# Mutating an antibody Fv against a Streptomycetaceae SMI1/KNR4 family protein

Target sequence: MIHSKESVAAELDRVRQRPPADSAPPVLAAFTVKVADGESEAYAQRVRHVLSAVLHLARTAEFDDEDLPADEFPDWFTAISTRDGEARQEFSRDGRTAYLDRSGGNPWSLQNWIYRFDPDDDSRGWEFWDIVPVGPSRVHIWVDSWGESFFGSLELLWLLYTAGAAHVEGPEVRKASVWASEVHGR

Starting Fv, numbered sequentially along each chain: VH: QVHLVQSGAEVKEPGSSVTVSCKASGGTDTRYFFSWVRQAPGQGLEWMGGILNFFRMTTSAQRFQGRVTFTADESTTTVYMDLSSLRSDDTAVYYCARDPVYIDPESKEYVFTGADSWGQGTLVTVSS VL: EIVMTQSPATLSLSSGERATLSCRASRSVGSGLAWYQQKPGQAPRLLIYDASKRATGFSARFAGSGSGTEFTLTISSLQSEDSAIYYCQQLSNNFPWTFGQGTKVEIK

Computed backbone of the complex, before any changes:
Amino acid sequence: MIHSKESVAAELDRVRQRPPADSAPPVLAAFTVKVADGESEAYAQRVRHVLSAVLHLARTAEFDDEDLPADEFPDWFTAISTRDGEARQEFSRDGRTAYLDRSGGNPWSLQNWIYRFDPDDDSRGWEFWDIVPVGPSRVHIWVDSWGESFFGSLELLWLLYTAGAAHVEGPEVRKASVWASEVHGR
Amino acid sequence: QVHLVQSGAEVKEPGSSVTVSCKASGGTDTRYFFSWVRQAPGQGLEWMGGILNFFRMTTSAQRFQGRVTFTADESTTTVYMDLSSLRSDDTAVYYCARDPVYIDPESKEYVFTGADSWGQGTLVTVSS
Amino acid sequence: EIVMTQSPATLSLSSGERATLSCRASRSVGSGLAWYQQKPGQAPRLLIYDASKRATGFSARFAGSGSGTEFTLTISSLQSEDSAIYYCQQLSNNFPWTFGQGTKVEIK
Repeated sequence: MIHSKESVAAELDRVRQRPPADSAPPVLAAFTVKVADGESEAYAQRVRHVLSAVLHLARTAEFDDEDLPADEFPDWFTAISTRDGEARQEFSRDGRTAYLDRSGGNPWSLQNWIYRFDPDDDSRGWEFWDIVPVGPSRVHIWVDSWGESFFGSLELLWLLYTAGAAHVEGPEVRKASVWASEVHGR
Repeated sequence: QVHLVQSGAEVKEPGSSVTVSCKASGGTDTRYFFSWVRQAPGQGLEWMGGILNFFRMTTSAQRFQGRVTFTADESTTTVYMDLSSLRSDDTAVYYCARDPVYIDPESKEYVFTGADSWGQGTLVTVSS
Repeated sequence: EIVMTQSPATLSLSSGERATLSCRASRSVGSGLAWYQQKPGQAPRLLIYDASKRATGFSARFAGSGSGTEFTLTISSLQSEDSAIYYCQQLSNNFPWTFGQGTKVEIK
């Protein structure tokens, strides 16, 4: 098991507050996001909101095949995360289209997506580290993948695209000092 | 079915770098994992790594980490392998190979089935 | 890393005989195994995928079987055009992917 109740609690802390540079593992994996509408800070906030909601469930809920409460998720995410998809926002419609084009028409339902965050299941191959706007339309998503460059991340890609990514590159394994330079050398 | 056409043979000095390209033709479906596989003279097949072209996710065999890079250009349907710090034991035929990939709709896992298309191979000779 | 071991290294048989090639994985790969045929001067060709499914363009004389760690390729009636080197490759969801060292099939 790569996740635990303890590790997802720490992960939620990182969603809420940027971790200090000296707490990082030796390497992290980075996704590079082009934000379609050029609003990288708003994009980062949308991603953090969804992650905060699901990691709270991962820490507190019983994953026993029952539907989990979804009232903490933003409307745009719950609406787009269905088989047919209802777009409340243009960014989520465009992002859903981009994801489905790349994935071969494989949408996520909300409950299937939430269940990827069960800490007793290793299907999710990453834990959130940081999200760093590095330009008006460019964002880096940093995750801990325990040194792996190829890992289960389709649930992350669903979030990144439906939150408004035009495209996502990576991940690429980097020394944690690269992340630290981006956030603490400013 | 789909043709993979690789760039031409190269002769390189030790310590230099090489880029081998592989252009996929005849397909609108871009859901593939492109492997790079090399074969030294008289030897077997060695998997080097590859790229999942539709999400641009890469992986490499441990012995090549740090000196191999895989990239993809969706607009030209071309994938690339860059190998640096060449030495004489890098002399080989380098193949690109294409593995169809789908995402299982229930498990949301990648499903790989084997490389159904191979490029013609690119001989890279590293002189001493 | 999963080590794939093929046996025998060379298999010399007469036309019409049954060829049996073995491939063993150091850890379970489920059904994530492919067989390739390679003739001199050519790229490999996919022969069997998912351990037992025959690729387009190969005769029903070719059959793959096995799961987990033990896999077999059988050629039920060996023809002269079957003279080649055969490689197994594991394609499990554990990278890196690895090839066996090959079995050379010769017609005597």

All structures and binding effects here were computed rather than measured, so however plausible, they remain predictions.

## Step 1: VH M57F and T58E

In CDR-H2, M57 rested against target F150 and P171, while the backbone of T58 hydrogen-bonded to target S149. The double mutation was expected to hurt badly, leaving the starting Fv as the incumbent. No reliable binding pose emerged. A rigid ring may not have fitted where flexible methionine did, though the new negative charge could also have been responsible.

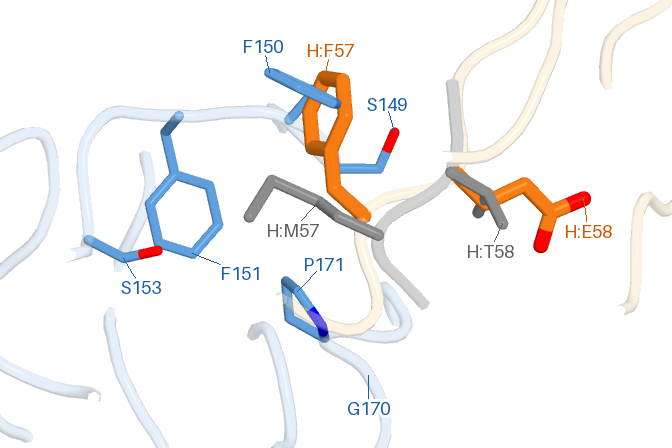
VH M57F and T58E laid onto the earlier pose near target S149, F150 and P171, with old side chains gray, new ones orange and target residues blue. Dashes in these pictures mark polar contacts in a single prediction; only those that persist from model to model count as bonds in the text.

## Step 2: VH F54L and VL F95Y

VH F54 in CDR-H2 lay against target R102, and VL F95 in CDR-L3 against target F150. These mutations were expected to hurt, and were dropped. VL Y95 kept its contact and VH E109 gained a hydrogen bond to target S123, but VH L54 only grazed the arginine. Losing an aromatic face beside that cation was one plausible cost.

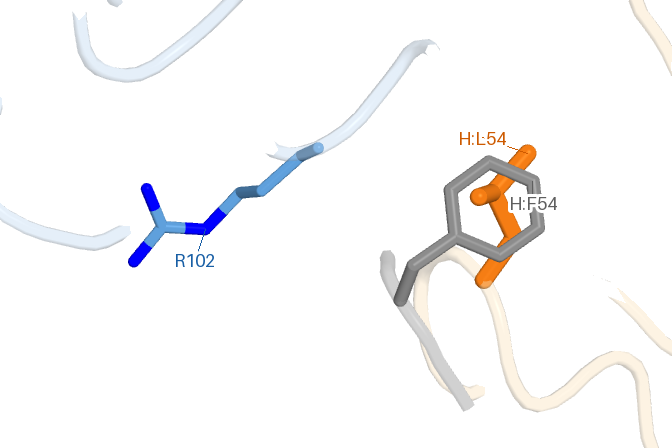
VH F54L beside target R102.

## Step 3: VH R31Y and VL F95W

VH R31 in CDR-H1 hydrogen-bonded to the backbone of target D101 and touched R102, S103 and G104. VL F95 met target F150. A large loss of binding was expected, so the incumbent stayed. Without a credible pose, it was unclear which of the bulky aromatics caused the trouble.

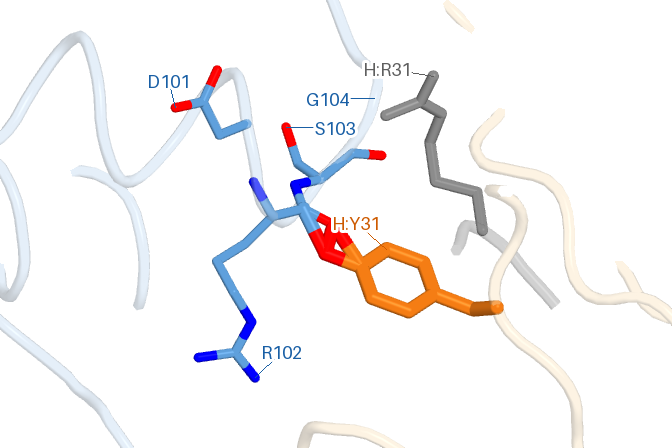
VH R31Y near target D101, R102, S103 and G104.

## Step 4: VH F33Y and I103F

F33 in CDR-H1 merely brushed target F150. I103 in CDR-H3 nestled against target S103, N106 and L154, with a backbone hydrogen bond to N106. This pair was expected to hurt severely and was discarded. The complex could not be modelled with confidence, perhaps because phenylalanine overfilled the space that isoleucine had occupied.

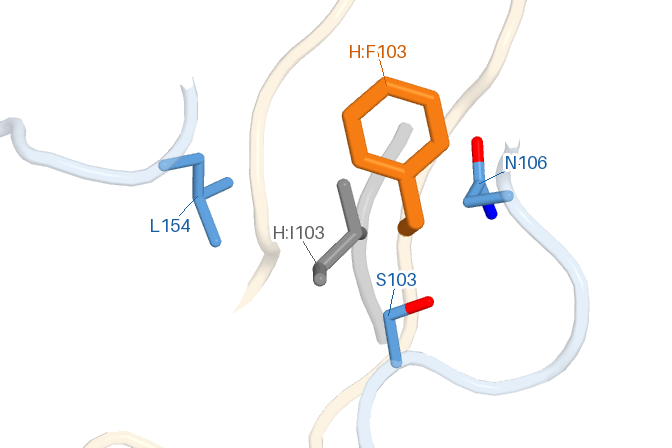
VH I103F superimposed on the earlier pose, with target S103, N106 and L154.

## Step 5: VH N53L and F54M

N53 in CDR-H2 had no consistent target contact, and its neighbor F54 leaned on target R102. Together the mutations were expected to help, and the variant became the incumbent.

Both L53 and M54 now made backbone hydrogen bonds to target R102, and M54 touched target S103. The loop had probably settled into a shape that presented its main chain to the arginine. That apparently outweighed VH R31 leaving target G104 and the positive VH R56 approaching target R102, though neither mutation could be credited alone.

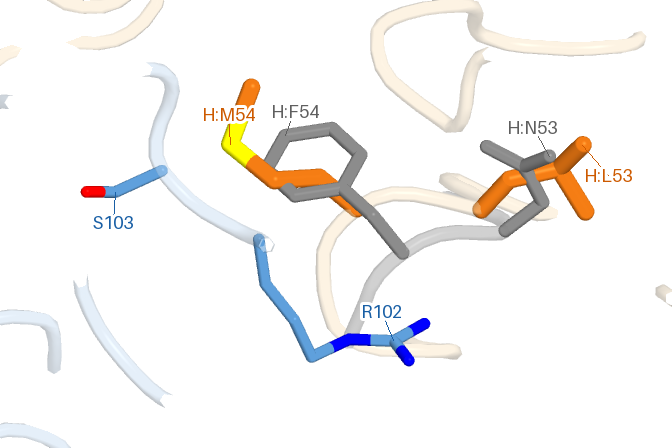
VH N53L and F54M next to target R102 and S103.

## Step 6: VH F55I and I103L

F55 in CDR-H2 sat among target Y99, R102, S103, L154, L157 and Y161, a largely hydrophobic helical patch. I103 contacted target S103, N106 and L154. Although both mutations preserved hydrophobicity, they were expected to hurt greatly, and neither was kept. No dependable pose was found, suggesting that shape mattered as well: isoleucine lacks phenylalanine's broad face, and leucine branches differently from isoleucine.

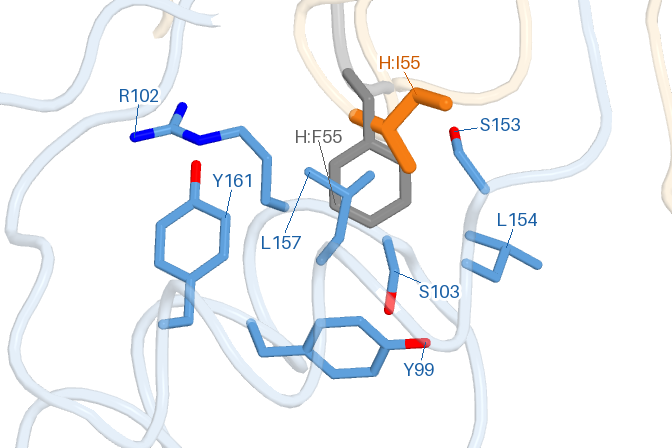
VH F55I amid target Y99, R102, L154, L157 and Y161.

## Step 7: VH M54Q and K108R

M54 touched target S103 and bonded to target R102 through its backbone. K108 in CDR-H3 lay on target W108 and hydrogen-bonded to N106, P107 and R116. The incumbent held, as this combination was expected to hurt substantially.

VH R108 retained a similar set of partners, but Q54 hardly reached the target. VH L53 also lost its bond to target R102, and VH I103 its packing against target N106. The polar glutamine may have unsettled CDR-H2, although the arginine could not be cleared of blame.

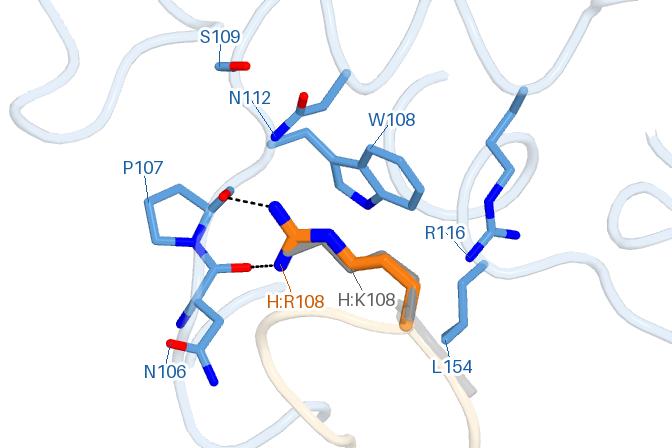
VH K108R near target N106, P107, W108 and R116.

## Step 8: VH M54N and I103H

Both original residues touched target S103, with backbone bonds from M54 to target R102 and from I103 to target N106. Replacing them was expected to hurt heavily, and the variant was set aside. It gave no trustworthy pose, possibly because polar groups were costly to bury where nonpolar ones had sat.

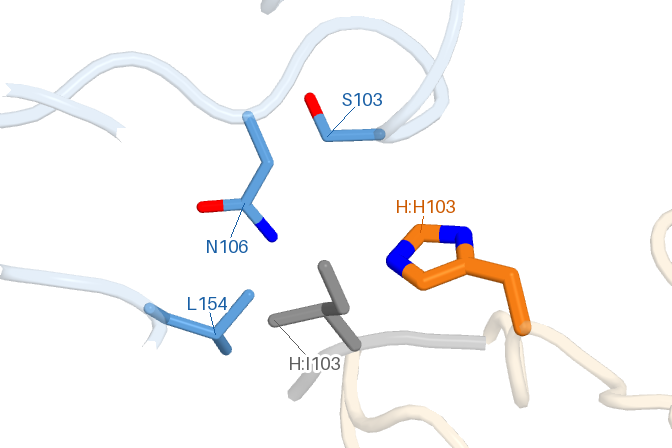
VH I103H placed on the earlier pose beside target S103, N106 and L154.

## Step 9: VH R31S and T58M

In the incumbent, R31 only skimmed target R102 and G104, while T58 still held target S149 through its backbone. The mutations were expected to make little difference and were not adopted. S31 had no lasting contact, M58 preserved the backbone bond, and VH T30 picked up a hydrogen bond to the target R102 backbone. Neither original side chain seemed essential here.

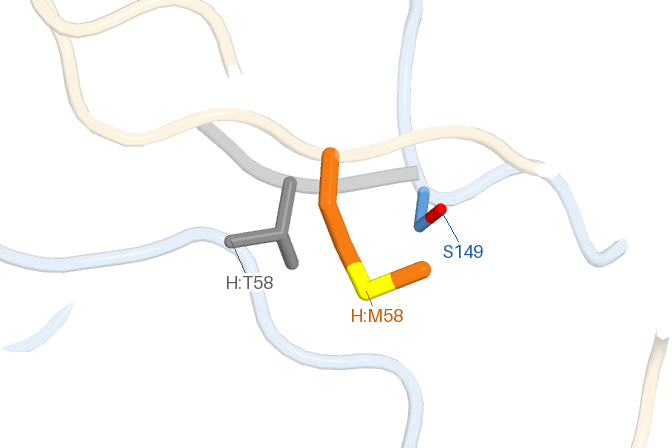
VH T58M beside target S149.

## Step 10: VH T58K and K108Q

T58 had its backbone bond to target S149, and K108 engaged target N106, P107, W108 and R116. This pair was expected to help, so it joined N53L and F54M in a new incumbent.

K58 kept the backbone bond, and Q108 kept every partner except target P107. Meanwhile, VH R56 gave up a salt bridge with target E169, packed against R102, and hydrogen-bonded to Y161 and the V168 backbone. Neutral glutamine may have eased repulsion near target R116 while still offering hydrogen bonds, but its effect could not be separated from that of K58.

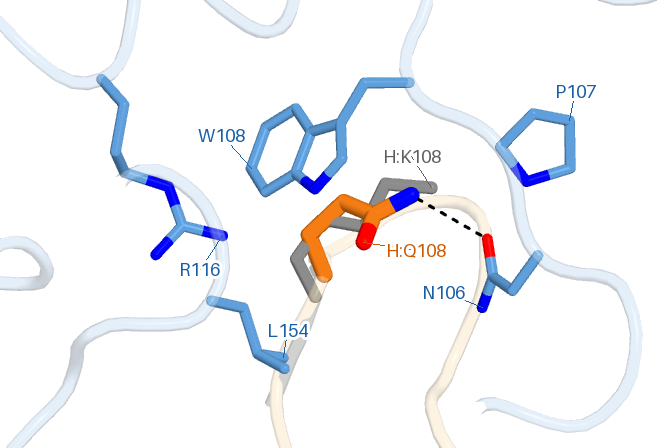
VH K108Q with target N106, P107, W108 and R116.

## Step 11: VH D104S and S107Q

In CDR-H3, D104 made glancing contact with target N106, and the S107 backbone bonded to target R116. The mutations were expected neither to help nor to hurt appreciably, leaving the incumbent in place. Both interactions persisted, consistent with these side chains contributing little. VH R56 lost its contacts with target R102 and Y161, which suggested those were dispensable.

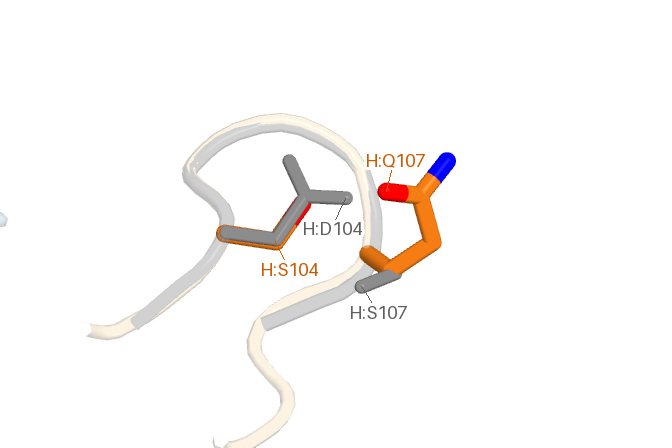
VH D104S and S107Q, with no target residue near enough to be drawn.

## Step 12: VH F33K and F55K

F33 lay at the edge of target F150, while F55 filled the patch around target L154, L157 and Y161. The two lysines were expected to hurt badly and were rejected. No convincing pose remained. A positive charge among hydrophobic residues and beside target R102 made K55 the likelier culprit.

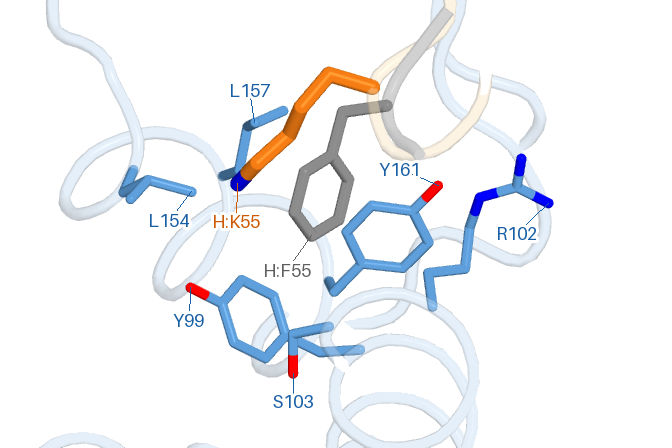
VH F55K overlaid on the earlier pose, among target Y99, R102, L154, L157 and Y161.

## Step 13: VH M57Y and I103L

M57 contacted target F150 and P171, and I103 contacted target S103, N106 and L154. Here the mutations were expected to hurt sharply, so the incumbent stood. The pose was again unreliable. This echoed both the aromatic at VH 57 in step 1 and I103L in step 6, so either could have been responsible.

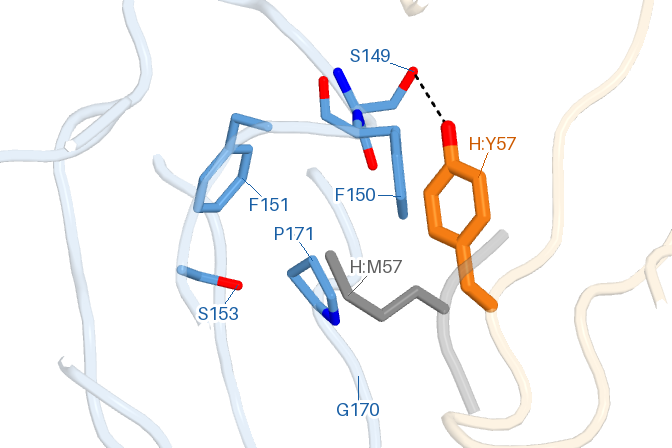
VH M57Y near target S149, F150 and P171.

## Step 14: VH T30I and F55W

T30 in CDR-H1 scarcely touched target R102, and F55 occupied the helical patch. Binding was expected to stay about the same, and the mutations were not carried forward.

W55 retained all of phenylalanine's partners, suggesting room for a larger, mostly nonpolar ring. I30 packed against target R102 and VH R31 regained its bond to the target D101 backbone, while VH R56 let go of target R102 and Y161.

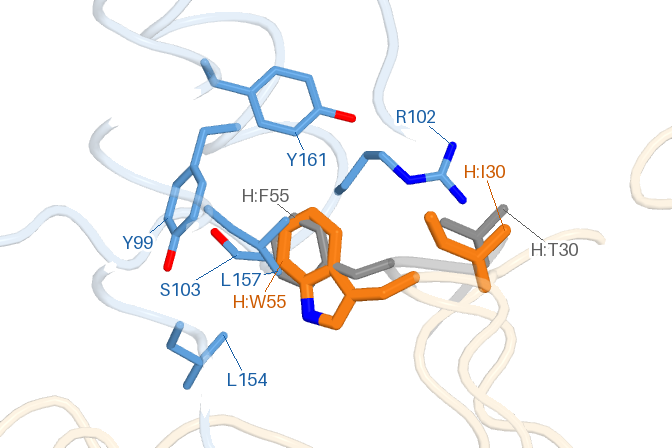
VH T30I and F55W with target Y99, R102, L154, L157 and Y161.

## Step 15: VH T30W and F55Y

T30 again began with slight contact to target R102, and F55 with its full set of helical neighbors. These mutations were expected to hurt a great deal, and the incumbent was retained.

W30 lay against target D101 and R102. Y55 gained a backbone bond to target G170 but lost Y99, S103 and L154. VH F33 moved onto target F150, while VH L53 and R56 lost their contacts with target R102. Either the tyrosine hydroxyl suited the patch poorly or the bulky W30 displaced CDR-H2.

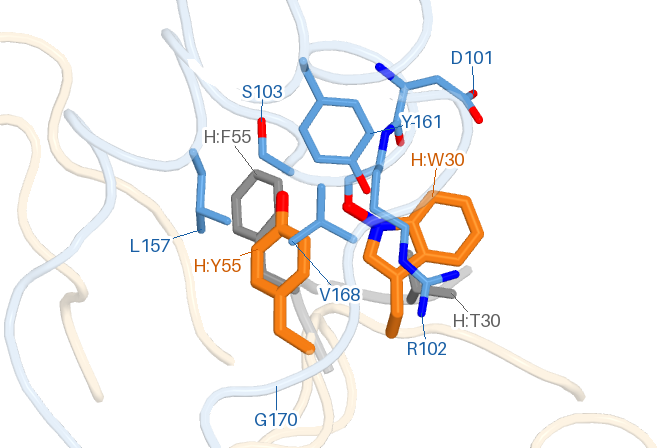
VH T30W and F55Y near target D101, R102, L157, Y161 and G170.

## The resulting design

The best design came from step 10 and carried VH N53L, F54M, T58K and K108Q. It had a confidently modelled interface and was expected to bind much better than the starting Fv.

Final sequence: VH: QVHLVQSGAEVKEPGSSVTVSCKASGGTDTRYFFSWVRQAPGQGLEWMGGILLMFRMKTSAQRFQGRVTFTADESTTTVYMDLSSLRSDDTAVYYCARDPVYIDPESQEYVFTGADSWGQGTLVTVSS VL: EIVMTQSPATLSLSSGERATLSCRASRSVGSGLAWYQQKPGQAPRLLIYDASKRATGFSARFAGSGSGTEFTLTISSLQSEDSAIYYCQQLSNNFPWTFGQGTKVEIK

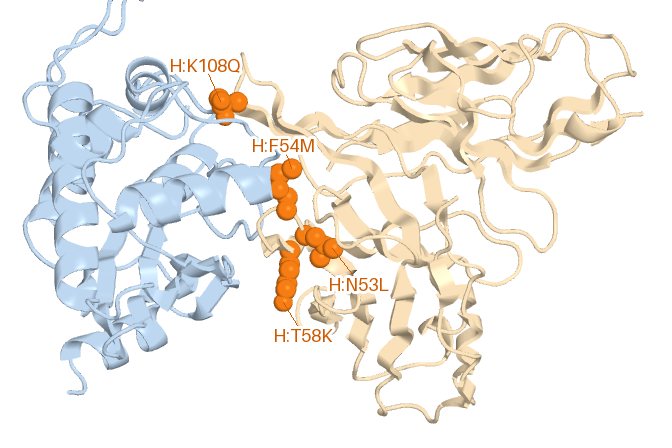
The whole final complex, with the target pale blue, the Fv pale orange and mutated side chains as orange spheres.

## What the predictions favored

Because mutations came in pairs, preferences at single positions were inferences. The target's helical patch around L154, L157 and Y161 favored phenylalanine or tryptophan at VH 55. Target R102 was held by the backbones of VH L53 and M54 and by a salt bridge from framework VH E74. Target F150 gathered hydrophobic contacts from VH L52, M57, T59 and Y110 and from VL F95.

In CDR-H3, the predictions favored isoleucine at VH 103 and neutral, hydrogen-bonding glutamine at VH 108, beside target N106, W108 and R116. VH 58 and 107 bonded through their backbones and allowed some variety, with lysine at 58 in the best design.

The predictions argued against replacing VH I103, even with leucine, and against aromatics at VH 57, polar amides at VH 54, and isoleucine, lysine or tyrosine at VH 55. Variants with glutamate at VH 58, arginine at VH 108 or larger rings at VL 95 also fared poorly.